# Helix-Turn-Helix DNA Binding Domain Protein: Antibody Swaps to Predict

The target is a helix-turn-helix DNA binding domain protein from unclassified Caudoviricetes; the sequence may be one domain of it.

Target sequence: MKATLNGVEVEGTPEELATLIRTYSEPTAPQSVSSRLTPKQAEVYHALQQFSNGAHYSLVAEATGLEAGVVNSRLNDIVKSYSDKLIQRIGSGVFKVVG

Starting antibody, heavy-chain and light-chain variable domains: VH: QVQLPESGPRLVKPSETLSLTCSVSGESISSDYHSWTWIRQHPGKGLEWIGNIQYDGFTNYSPSLKTRLTISIDTSKNQFYLRLNSATAADTAVYYCARQRLLLSRGGYLGSSLDVWGQGTTVTVSS VL: DIVMTQSPLSLPVTPGEPASISCRSSQSLLVNKGNSALDWYLQKPGQSPQLLIYLASKRASGVPDRFSGSGSGTYFTLKISRVEAEDVGVYYCMQNLDGTLTFGQGTKVEIK

In silico complex, binder last:
């Protein structure tokens, strides 16, 4: 199925195209939910993403060079702010990127 | 030695709230390496996970029970609790609490295991 | 939701002989290249369950050598090399990949 979005032809399933149109047609939405992260949140999100099944925040702190308490606070903030849609908390201090 | 005795009423009337306590002895409930877990077993049936709680109050619930379920924790008493609203005969079971050990490595999270179990307490939901 | 399916559901055994139980998951349980988030538990008659095997193949403390686990991803096996009378009970596999846990339906092992 083909569609035109902002003067560009795109092709996909009806479901894929509906998602793409919704993402690029909403005036306040970025292309994905993860792109709404602040630079500080994005730093810990992307570092966590490198662990295929999640990690304790101390490993994320080691990977980023940030203070461990700061990392834990930012990861918990992402969990709360996005209702577990970007990061889920699995255990005490243990986080995993959704999807 | 860590022990996890369950306690609470053994008979619950339909529509009332099923309430249980797990008392943790032999270690502090406040741990970064554990979650505190409820499991049940219906008569003649297998094990069913209910949910767990971390010491700061964060919970994970079974989707099938989530709408009726509250798990809570009191670190000052070294206890965690199960409340299941609107009980029915289908909630008749042996209820266990268990310690869930988080498996951590340099490569990240590896999963978790139920390494210590309570003795179980039978709850009957009947008129 | 991850569905866990055990086979067989009932396993009569003769002491001294080997036994094998399989477990399948509806989704991969791989956590990294060498590890799967799969446990085995034994519930002996009248007792609480006890952990036997974690990460598909690692024996819990105090578990005899005759118990071994194998498999990866979606298919797992628990083996008892020489069954003893004390090994009777119900064996459960359990997935623990994410924030939820799911048990198989159980395999009842009993003496013929």
């Amino acid at each position: 199925m083909k569609a035109t979005l902002n003067g560009v032809e795109v092709e996909g399933t009806p479901e894929e195209l509906a998602t793409l149109i919704r993402t690029y047609s909403e005036p306040t939405a970025p292309q994905s939910v993860s792109s709404r992260l602040t630079p500080k949140q994005a730093e810990v999100y992307h570092a966590l993403q490198q662990f295929s099944n999640g990690a304790h925040y101390s490993l994320v702190a080691e990977a980023t060079g940030l203070e461990a308490g700061v990392v834990n606070s930012r990861l918990n903030d992402i969990v709360k702010s996005y209702s577990d849609k970007l990061i889920q908390r699995i255990g005490s201090g243990v986080f995993k990127v959704v999807g | 030695q860590v022990q996890l005795p369950e306690s609470g009423p053994r008979l619950v009337k339909p529509s009332e709230t099923l309430s249980l306590t797990c008392s943790v002895s032999g270690e502090s409930i406040s741990s970064d390496y554990h979650s505190w877990t409820w499991i049940r077993q219906h008569p003649g049936k297998g094990l069913e996970w209910i949910g767990n709680i971390q010491y700061d109050g964060f919970t994970n619930y079974s989707p099938s029970l989530k709408t009726r379920l509250t798990i809570s924790i009191d670190t000052s008493k070294n206890q965690f609790y199960l409340r299941l609203n609107s009980a029915t005969a289908a909630d008749t079971a042996v209820y266990y609490c268990a310690r869930q050990r988080l498996l951590l490595s340099r490569g990240g999270y590896l999963g978790s295991s139920l390494d210590v179990w309570g003795q179980g307490t039978t709850v009957t939901v009947s008129s | 939701d991850i569905v866990m399916t055990q086979s067989p559901l009932s396993l009569p055994v003769t002491p001294g002989e080997p036994a094998s139980i399989s477990c399948r998951s509806s989704q991969s349980l791989l956590v990294n290249k060498g590890n799967s988030a799969l446990d085995w538990y034994l519930q002996k008659p009248g007792q609480s369950p006890q952990l036997l095997i974690y990460l598909a193949s690692k024996r819990a403390s105090g578990v005899p050598d005759r118990f071994s686990g194998s498999g990866s991803g979606t298919y797992f096996t628990l083996k008892i090399s020489r069954v003893e009378a004390e090994d009777v009970g119900v064996y459960y596999c359990m997935q623990n990949l994410d924030g939820t846990l799911t048990f198989g339906q159980g395999t009842k092992v009993e003496i013929k």

Structures and outcomes alike are computed, not measured: a model's interface score judges each design in silico, and whether any of them really binds is unknown. Residues are numbered sequentially along each chain.

## Heavy-chain p.Tyr109Asn + light-chain p.Asn32Gln

Heavy-chain Tyr109, in CDR-H3, packs against target Asn53, Ile90 and Val94, and its backbone hydrogen-bonds to Asn53 and Gly54. Light-chain Asn32, in CDR-L1, has no steady target contact. What happens when both change?

Prediction: the modelled interface deteriorates, so the starting design remains the best design so far. Asn109 keeps the backbone bonds and adds a side-chain bond to Asn53's backbone, but packs only on Val94. Gln32 still reaches nothing. Losing aromatic surface beside Ile90 is a likely cause, though the swaps were made together.

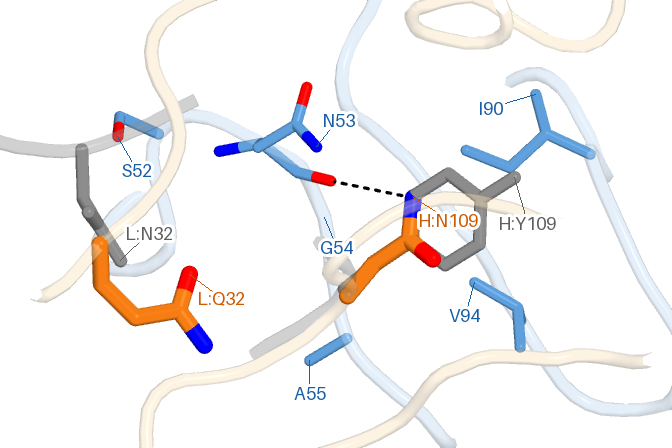
Close-up of heavy-chain p.Tyr109Asn and light-chain p.Asn32Gln near target Asn53, Gly54, Ile90 and Val94, with old side chains gray, new ones orange and target residues blue. These views use one predicted model apiece and draw its polar contacts as dashes; only those that persist from model to model count as bonds in the text.

## Heavy-chain p.Tyr109Arg

The same tyrosine, with the same packing and backbone bonds, now becomes a long, charged arginine. Does position 109 accept it?

Prediction: this candidate ranks far lower, and Tyr109 stays. The model finds no reliable placement for Arg109, so its contacts cannot be read. A positive charge probably fits poorly where tyrosine met the nonpolar Ile90 and Val94.

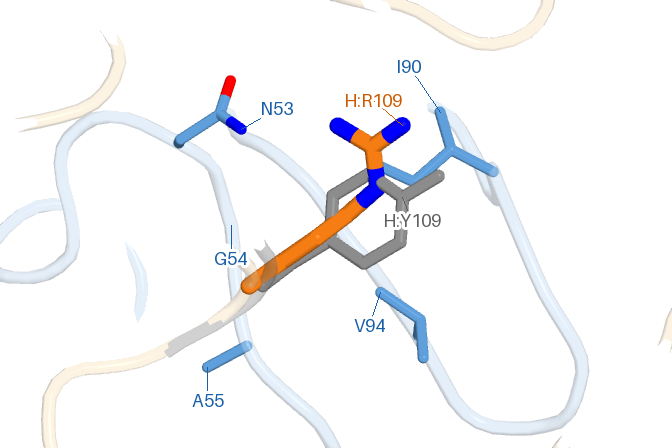
Close-up of heavy-chain p.Tyr109Arg near target Asn53, Gly54, Ile90 and Val94.

## Heavy-chain p.Phe58Val

In CDR-H2, heavy-chain Phe58 packs against target Val79 and Arg89. Can a smaller nonpolar side chain do its work?

Prediction: the swap underperforms in silico and is not kept. Val58 still packs on Arg89 but loses Val79. Heavy-chain Asn60 gains a bond to Gln88, while Gln54 stops packing on Ser92. The likeliest reason is size: valine offers less surface than phenylalanine.

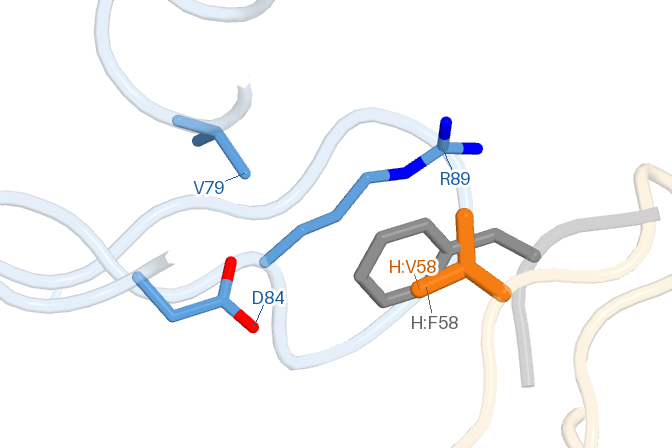
Close-up of heavy-chain p.Phe58Val near target Val79 and Arg89.

## Heavy-chain p.Gln54Asp

Heavy-chain Gln54, also in CDR-H2, hydrogen-bonds to target Arg89 and to Ser92's backbone, and packs on Gly91 and Ser92. What does a negative charge do here?

Prediction: the candidate comes out ahead, and Asp54 is carried forward in the best design so far. Asp54 forms a salt bridge with Arg89 and keeps the other contacts, although light-chain Val31 loses a backbone bond to Ser52. Opposite charges plausibly explain the gain.

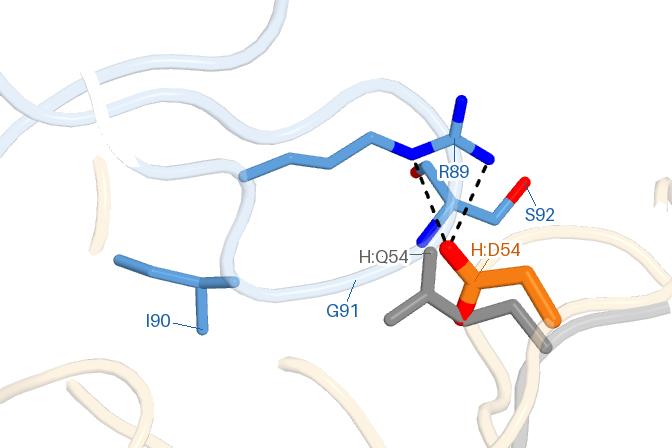
Close-up of heavy-chain p.Gln54Asp near target Arg89, Gly91 and Ser92.

## Heavy-chain p.Asp54Gln + p.Gln100Ala

This candidate returns glutamine to position 54, where Asp54 has its salt bridge with Arg89, its packing on Gly91 and Ser92, and its bond to Ser92's backbone. It also trims Gln100, a CDR-H3 residue without steady target contact. How does the pair fare?

Prediction: it is far inferior by the score, and both swaps are dropped. Gln54 now packs only on Gly91, and Ala100 touches nothing steadily. Losing the charge pairing probably hurts, but Ala100's share is unknown.

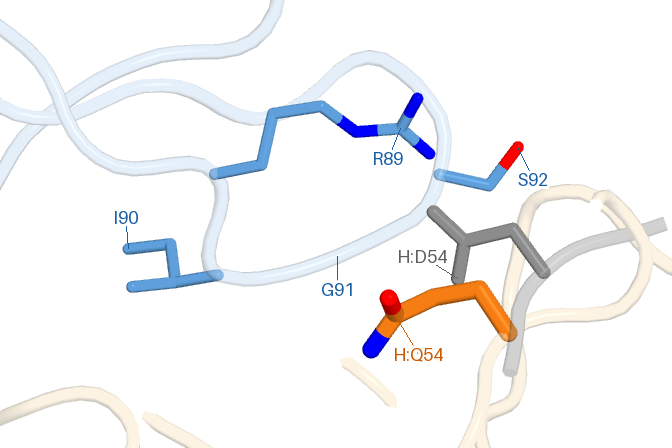
Close-up of heavy-chain p.Asp54Gln near target Arg89, Gly91 and Ser92.

## Heavy-chain p.Leu102Tyr

Heavy-chain Leu102, in CDR-H3, packs on target Gly91. Would a larger aromatic side chain help?

Prediction: the two rank about level, so Leu102 is retained. Tyr102 packs on Gly91, Ser92 and Val94, and heavy-chain Asp32 gains bonds to His56, Tyr57 and Ser92. Against that, Tyr55 loses its packing on Ser92 and Asn60 its bond to Arg89's backbone. These gains and losses may offset one another.

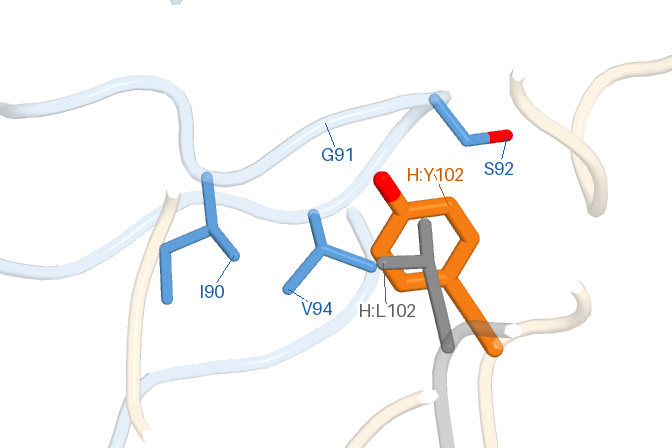
Close-up of heavy-chain p.Leu102Tyr near target Gly91, Ser92 and Val94.

## Heavy-chain p.Asn52Gly + p.Phe58Leu

Both positions lie in CDR-H2. Asn52 makes only slight contact with target Ile90; Phe58 packs on Val79 and Arg89. Is leucine a better stand-in when glycine arrives too?

Prediction: the modelled interface deteriorates, and neither swap is kept. Leu58 holds on to Arg89 but not Val79, and Gly52 has no steady contact. Heavy-chain Tyr109 also loses packing on Asn53 and Gly54. Reduced nonpolar surface at 58 is again a plausible factor, but Gly52 may contribute.

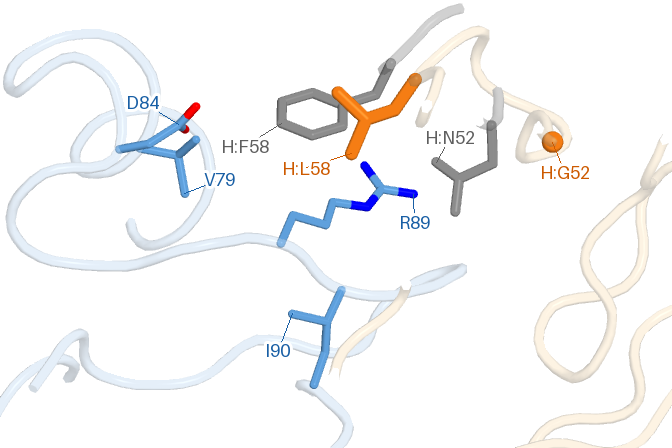
Close-up of heavy-chain p.Phe58Leu and p.Asn52Gly near target Val79, Arg89 and Ile90.

## Heavy-chain p.Asn60Tyr + light-chain p.Leu97Ile

Heavy-chain Asn60, in CDR-H2, hydrogen-bonds to the backbones of target Arg89 and Ile90. Light-chain Leu97, in CDR-L3, lightly touches Asn53 and Lys96. Do bulkier and reshaped side chains change the ranking?

Prediction: hardly at all; the best design so far stands unchanged. Tyr60 packs on Arg89, Ile90 and Gly91 and bonds to Arg89 and Gly91's backbone, while Ile97 only grazes Asn53. Elsewhere, Asp54 stops packing on Gly91 and Tyr55 on Ser92, which may cancel the benefit.

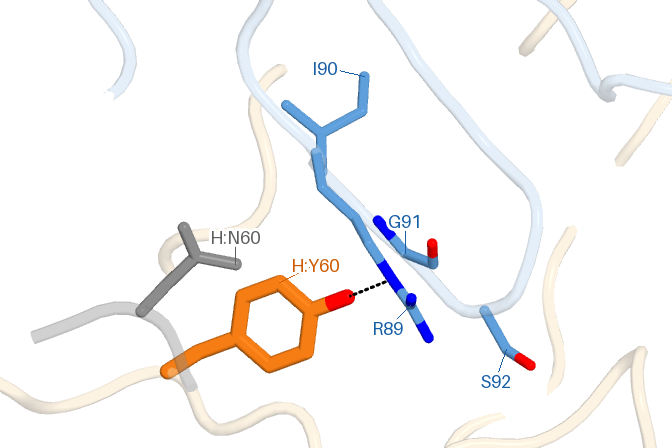
Close-up of heavy-chain p.Asn60Tyr near target Arg89, Ile90, Gly91 and Ser92.

## Heavy-chain p.Asp54Leu + p.Gly107Tyr

Asp54 pairs with target Arg89, packs on Gly91 and Ser92, and bonds to Ser92's backbone. Gly107, in CDR-H3, just grazes Phe51. What if both become larger and less polar or aromatic?

Prediction: the candidate falls far behind and is set aside. Leu54 packs only on Gly91, and Tyr107 touches Phe51 no more firmly than glycine did. Heavy-chain Leu104 also loses its packing on His56. An uncharged leucine cannot pair with Arg89, a likely part of the loss.

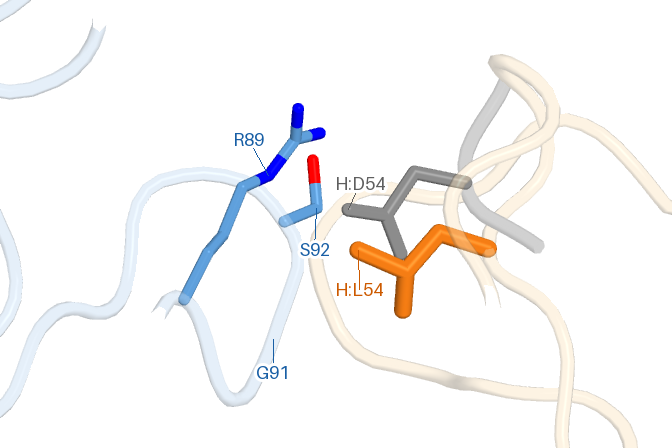
Close-up of heavy-chain p.Asp54Leu near target Arg89, Gly91 and Ser92.

## Heavy-chain p.Asp54Leu

Now the leucine swap stands alone, with Gly107 in place. Asp54's contacts are again the salt bridge with Arg89, packing on Gly91 and Ser92, and the bond to Ser92's backbone. Does leucine suffice?

Prediction: it ranks lower, though not as drastically as the pair, and Asp54 stays. Leu54 again packs only on Gly91. Heavy-chain Asp32 gains a bond to Ser92, but this does not rescue the score. The missing charge is the simplest explanation.

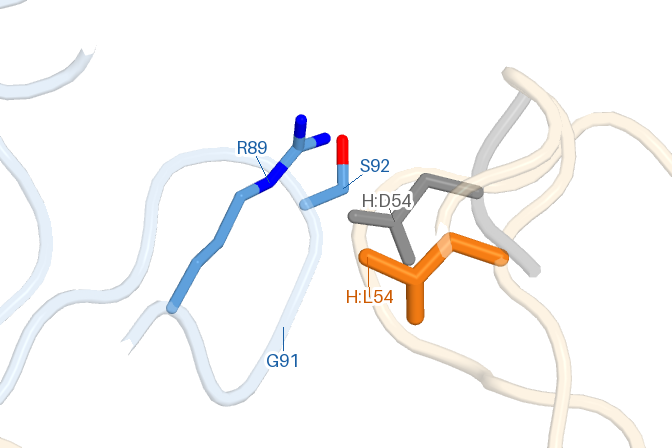
Close-up of heavy-chain p.Asp54Leu, made alone, near target Arg89, Gly91 and Ser92.

## Heavy-chain p.Leu110Tyr + light-chain p.Leu97His

Heavy-chain Leu110, in CDR-H3, grazes target Asn53; light-chain Leu97 grazes Asn53 and Lys96. Can such lightly engaged positions take polar, aromatic side chains?

Prediction: the modelled interface deteriorates sharply, and both leucines remain. Tyr110 has no steady contact, His97 touches what Leu97 did, and neighbouring Tyr109 loses its backbone bond to Asn53. Tyr110's bulk may disturb that neighbour, but the contacts do not settle which swap is responsible.

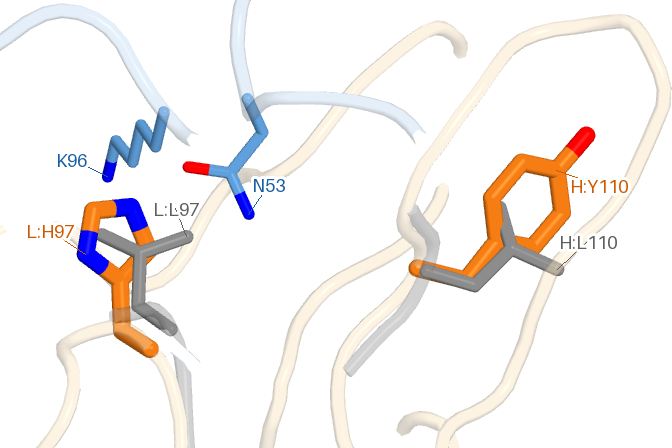
Close-up of light-chain p.Leu97His and heavy-chain p.Leu110Tyr near target Asn53 and Lys96.

## Heavy-chain p.Asp32His

In the best design so far, heavy-chain Asp32, in CDR-H1, has no steady target contact. What might histidine bring?

Prediction: the candidate is superior by the score, and His32 is carried forward alongside Asp54. The backbone of His32 bonds to target His56 and Ser92, and its side chain bonds to Tyr57. Heavy-chain His34 and Tyr55 gain bonds to Ser92 and Asn72, while Asp54 loses some contacts with Gly91 and Ser92. A polar, less acidic side chain probably suits this polar patch.

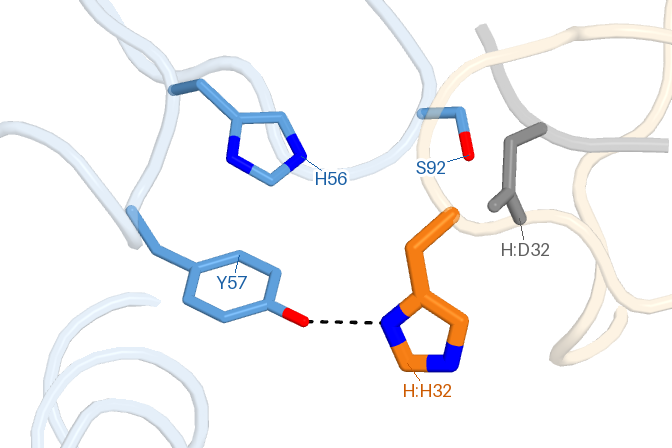
Close-up of heavy-chain p.Asp32His near target His56, Tyr57 and Ser92.

## Heavy-chain p.Asn60Leu + light-chain p.Asn96Gly

Heavy-chain Asn60 now only grazes target Arg89, and light-chain Asn96, in CDR-L3, has no steady contact. Does replacing two polar side chains matter?

Prediction: the pair outperforms in silico, and both swaps join the best design so far. Leu60 lightly touches Arg89 and Ile90; Gly96 still touches nothing. Asp54 regains packing on Gly91 and its bond to Ser92's backbone, while His32 loses its backbone bond to Ser92. Leucine's nonpolar character may suit Ile90, but the gain cannot be divided between the swaps.

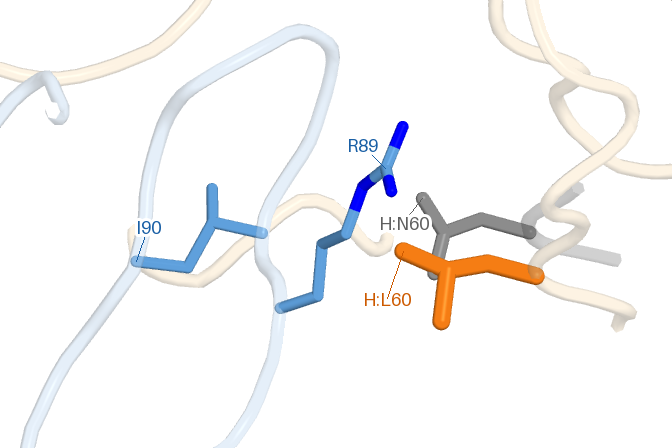
Close-up of heavy-chain p.Asn60Leu near target Arg89 and Ile90.

## Heavy-chain p.Arg106Asn

Heavy-chain Arg106, in CDR-H3, forms a salt bridge with target Glu62. How much does the prediction depend on it?

Prediction: very little; the ranking is about the same, and Arg106 stays. Asn106 loses the bridge and only grazes Phe51 and Leu59. This charge pair seems to add little to the score, and the contacts do not show why.

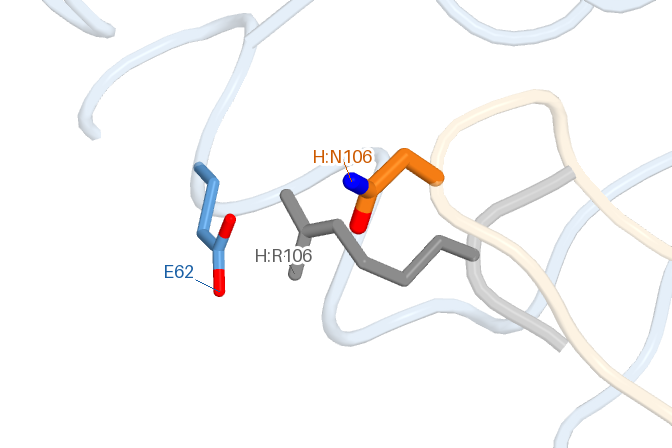
Close-up of heavy-chain p.Arg106Asn near target Glu62.

## Heavy-chain p.Tyr33His + p.Gly107Trp

Heavy-chain Tyr33, in CDR-H1, packs on target His56, while Gly107 grazes Phe51 and Leu59. Can histidine and tryptophan improve on them?

Prediction: the candidate comes out behind, and neither swap is kept. His33 only grazes Ser92, and Trp107 touches no more than glycine did. His32 loses its bonds to His56 and Tyr57. Histidine's smaller ring may give up useful packing, but Trp107's effect is not separated.

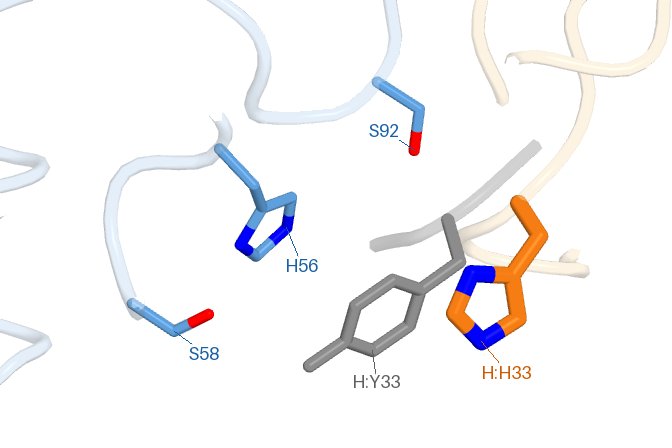
Close-up of heavy-chain p.Tyr33His near target His56 and Ser92.

## The overall best

The overall best carries heavy-chain p.Asp32His + p.Gln54Asp + p.Asn60Leu and light-chain p.Asn96Gly. It ranks far higher than the starting design in the prediction.

Final antibody, heavy-chain and light-chain variable domains: VH: QVQLPESGPRLVKPSETLSLTCSVSGESISSHYHSWTWIRQHPGKGLEWIGNIDYDGFTLYSPSLKTRLTISIDTSKNQFYLRLNSATAADTAVYYCARQRLLLSRGGYLGSSLDVWGQGTTVTVSS VL: DIVMTQSPLSLPVTPGEPASISCRSSQSLLVNKGNSALDWYLQKPGQSPQLLIYLASKRASGVPDRFSGSGSGTYFTLKISRVEAEDVGVYYCMQGLDGTLTFGQGTKVEIK

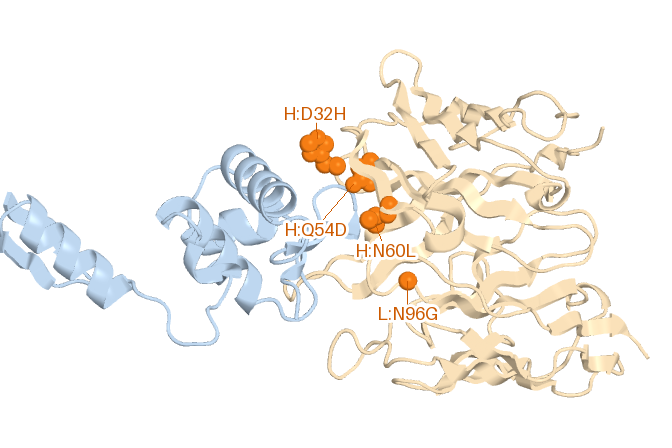
The whole final complex, with the target pale blue, the binder pale orange and the side chains that differ from the start as orange spheres.

## What this target wants from a binder

The predictions favor an acid at heavy-chain 54, facing target Arg89: aspartate ranks above glutamine and leucine. Asp56 also pairs with Arg89 but was never varied. At 109, keep tyrosine beside Ile90 and Val94; arginine fares very badly, and asparagine loses in a pair. At 58, keep phenylalanine: valine loses alone, and leucine loses alongside Gly52.

Histidine at 32 suits the polar patch around His56, Tyr57 and Ser92. Tyr33 looks worth keeping, though its only test was paired. Leucine at 60 is promising but arrived with light-chain Gly96; tyrosine there, paired with another swap, merely breaks even.

Positions 102 and 106 look tolerant of the single swaps tried. Avoid removing the charge at 54 or shrinking the side chain at 58. Be wary of aromatic bulk at 107: adding tyrosine there deepens the loss from Leu54, and tryptophan appears in another losing pair. Finally, a new contact alone does not promise a better score.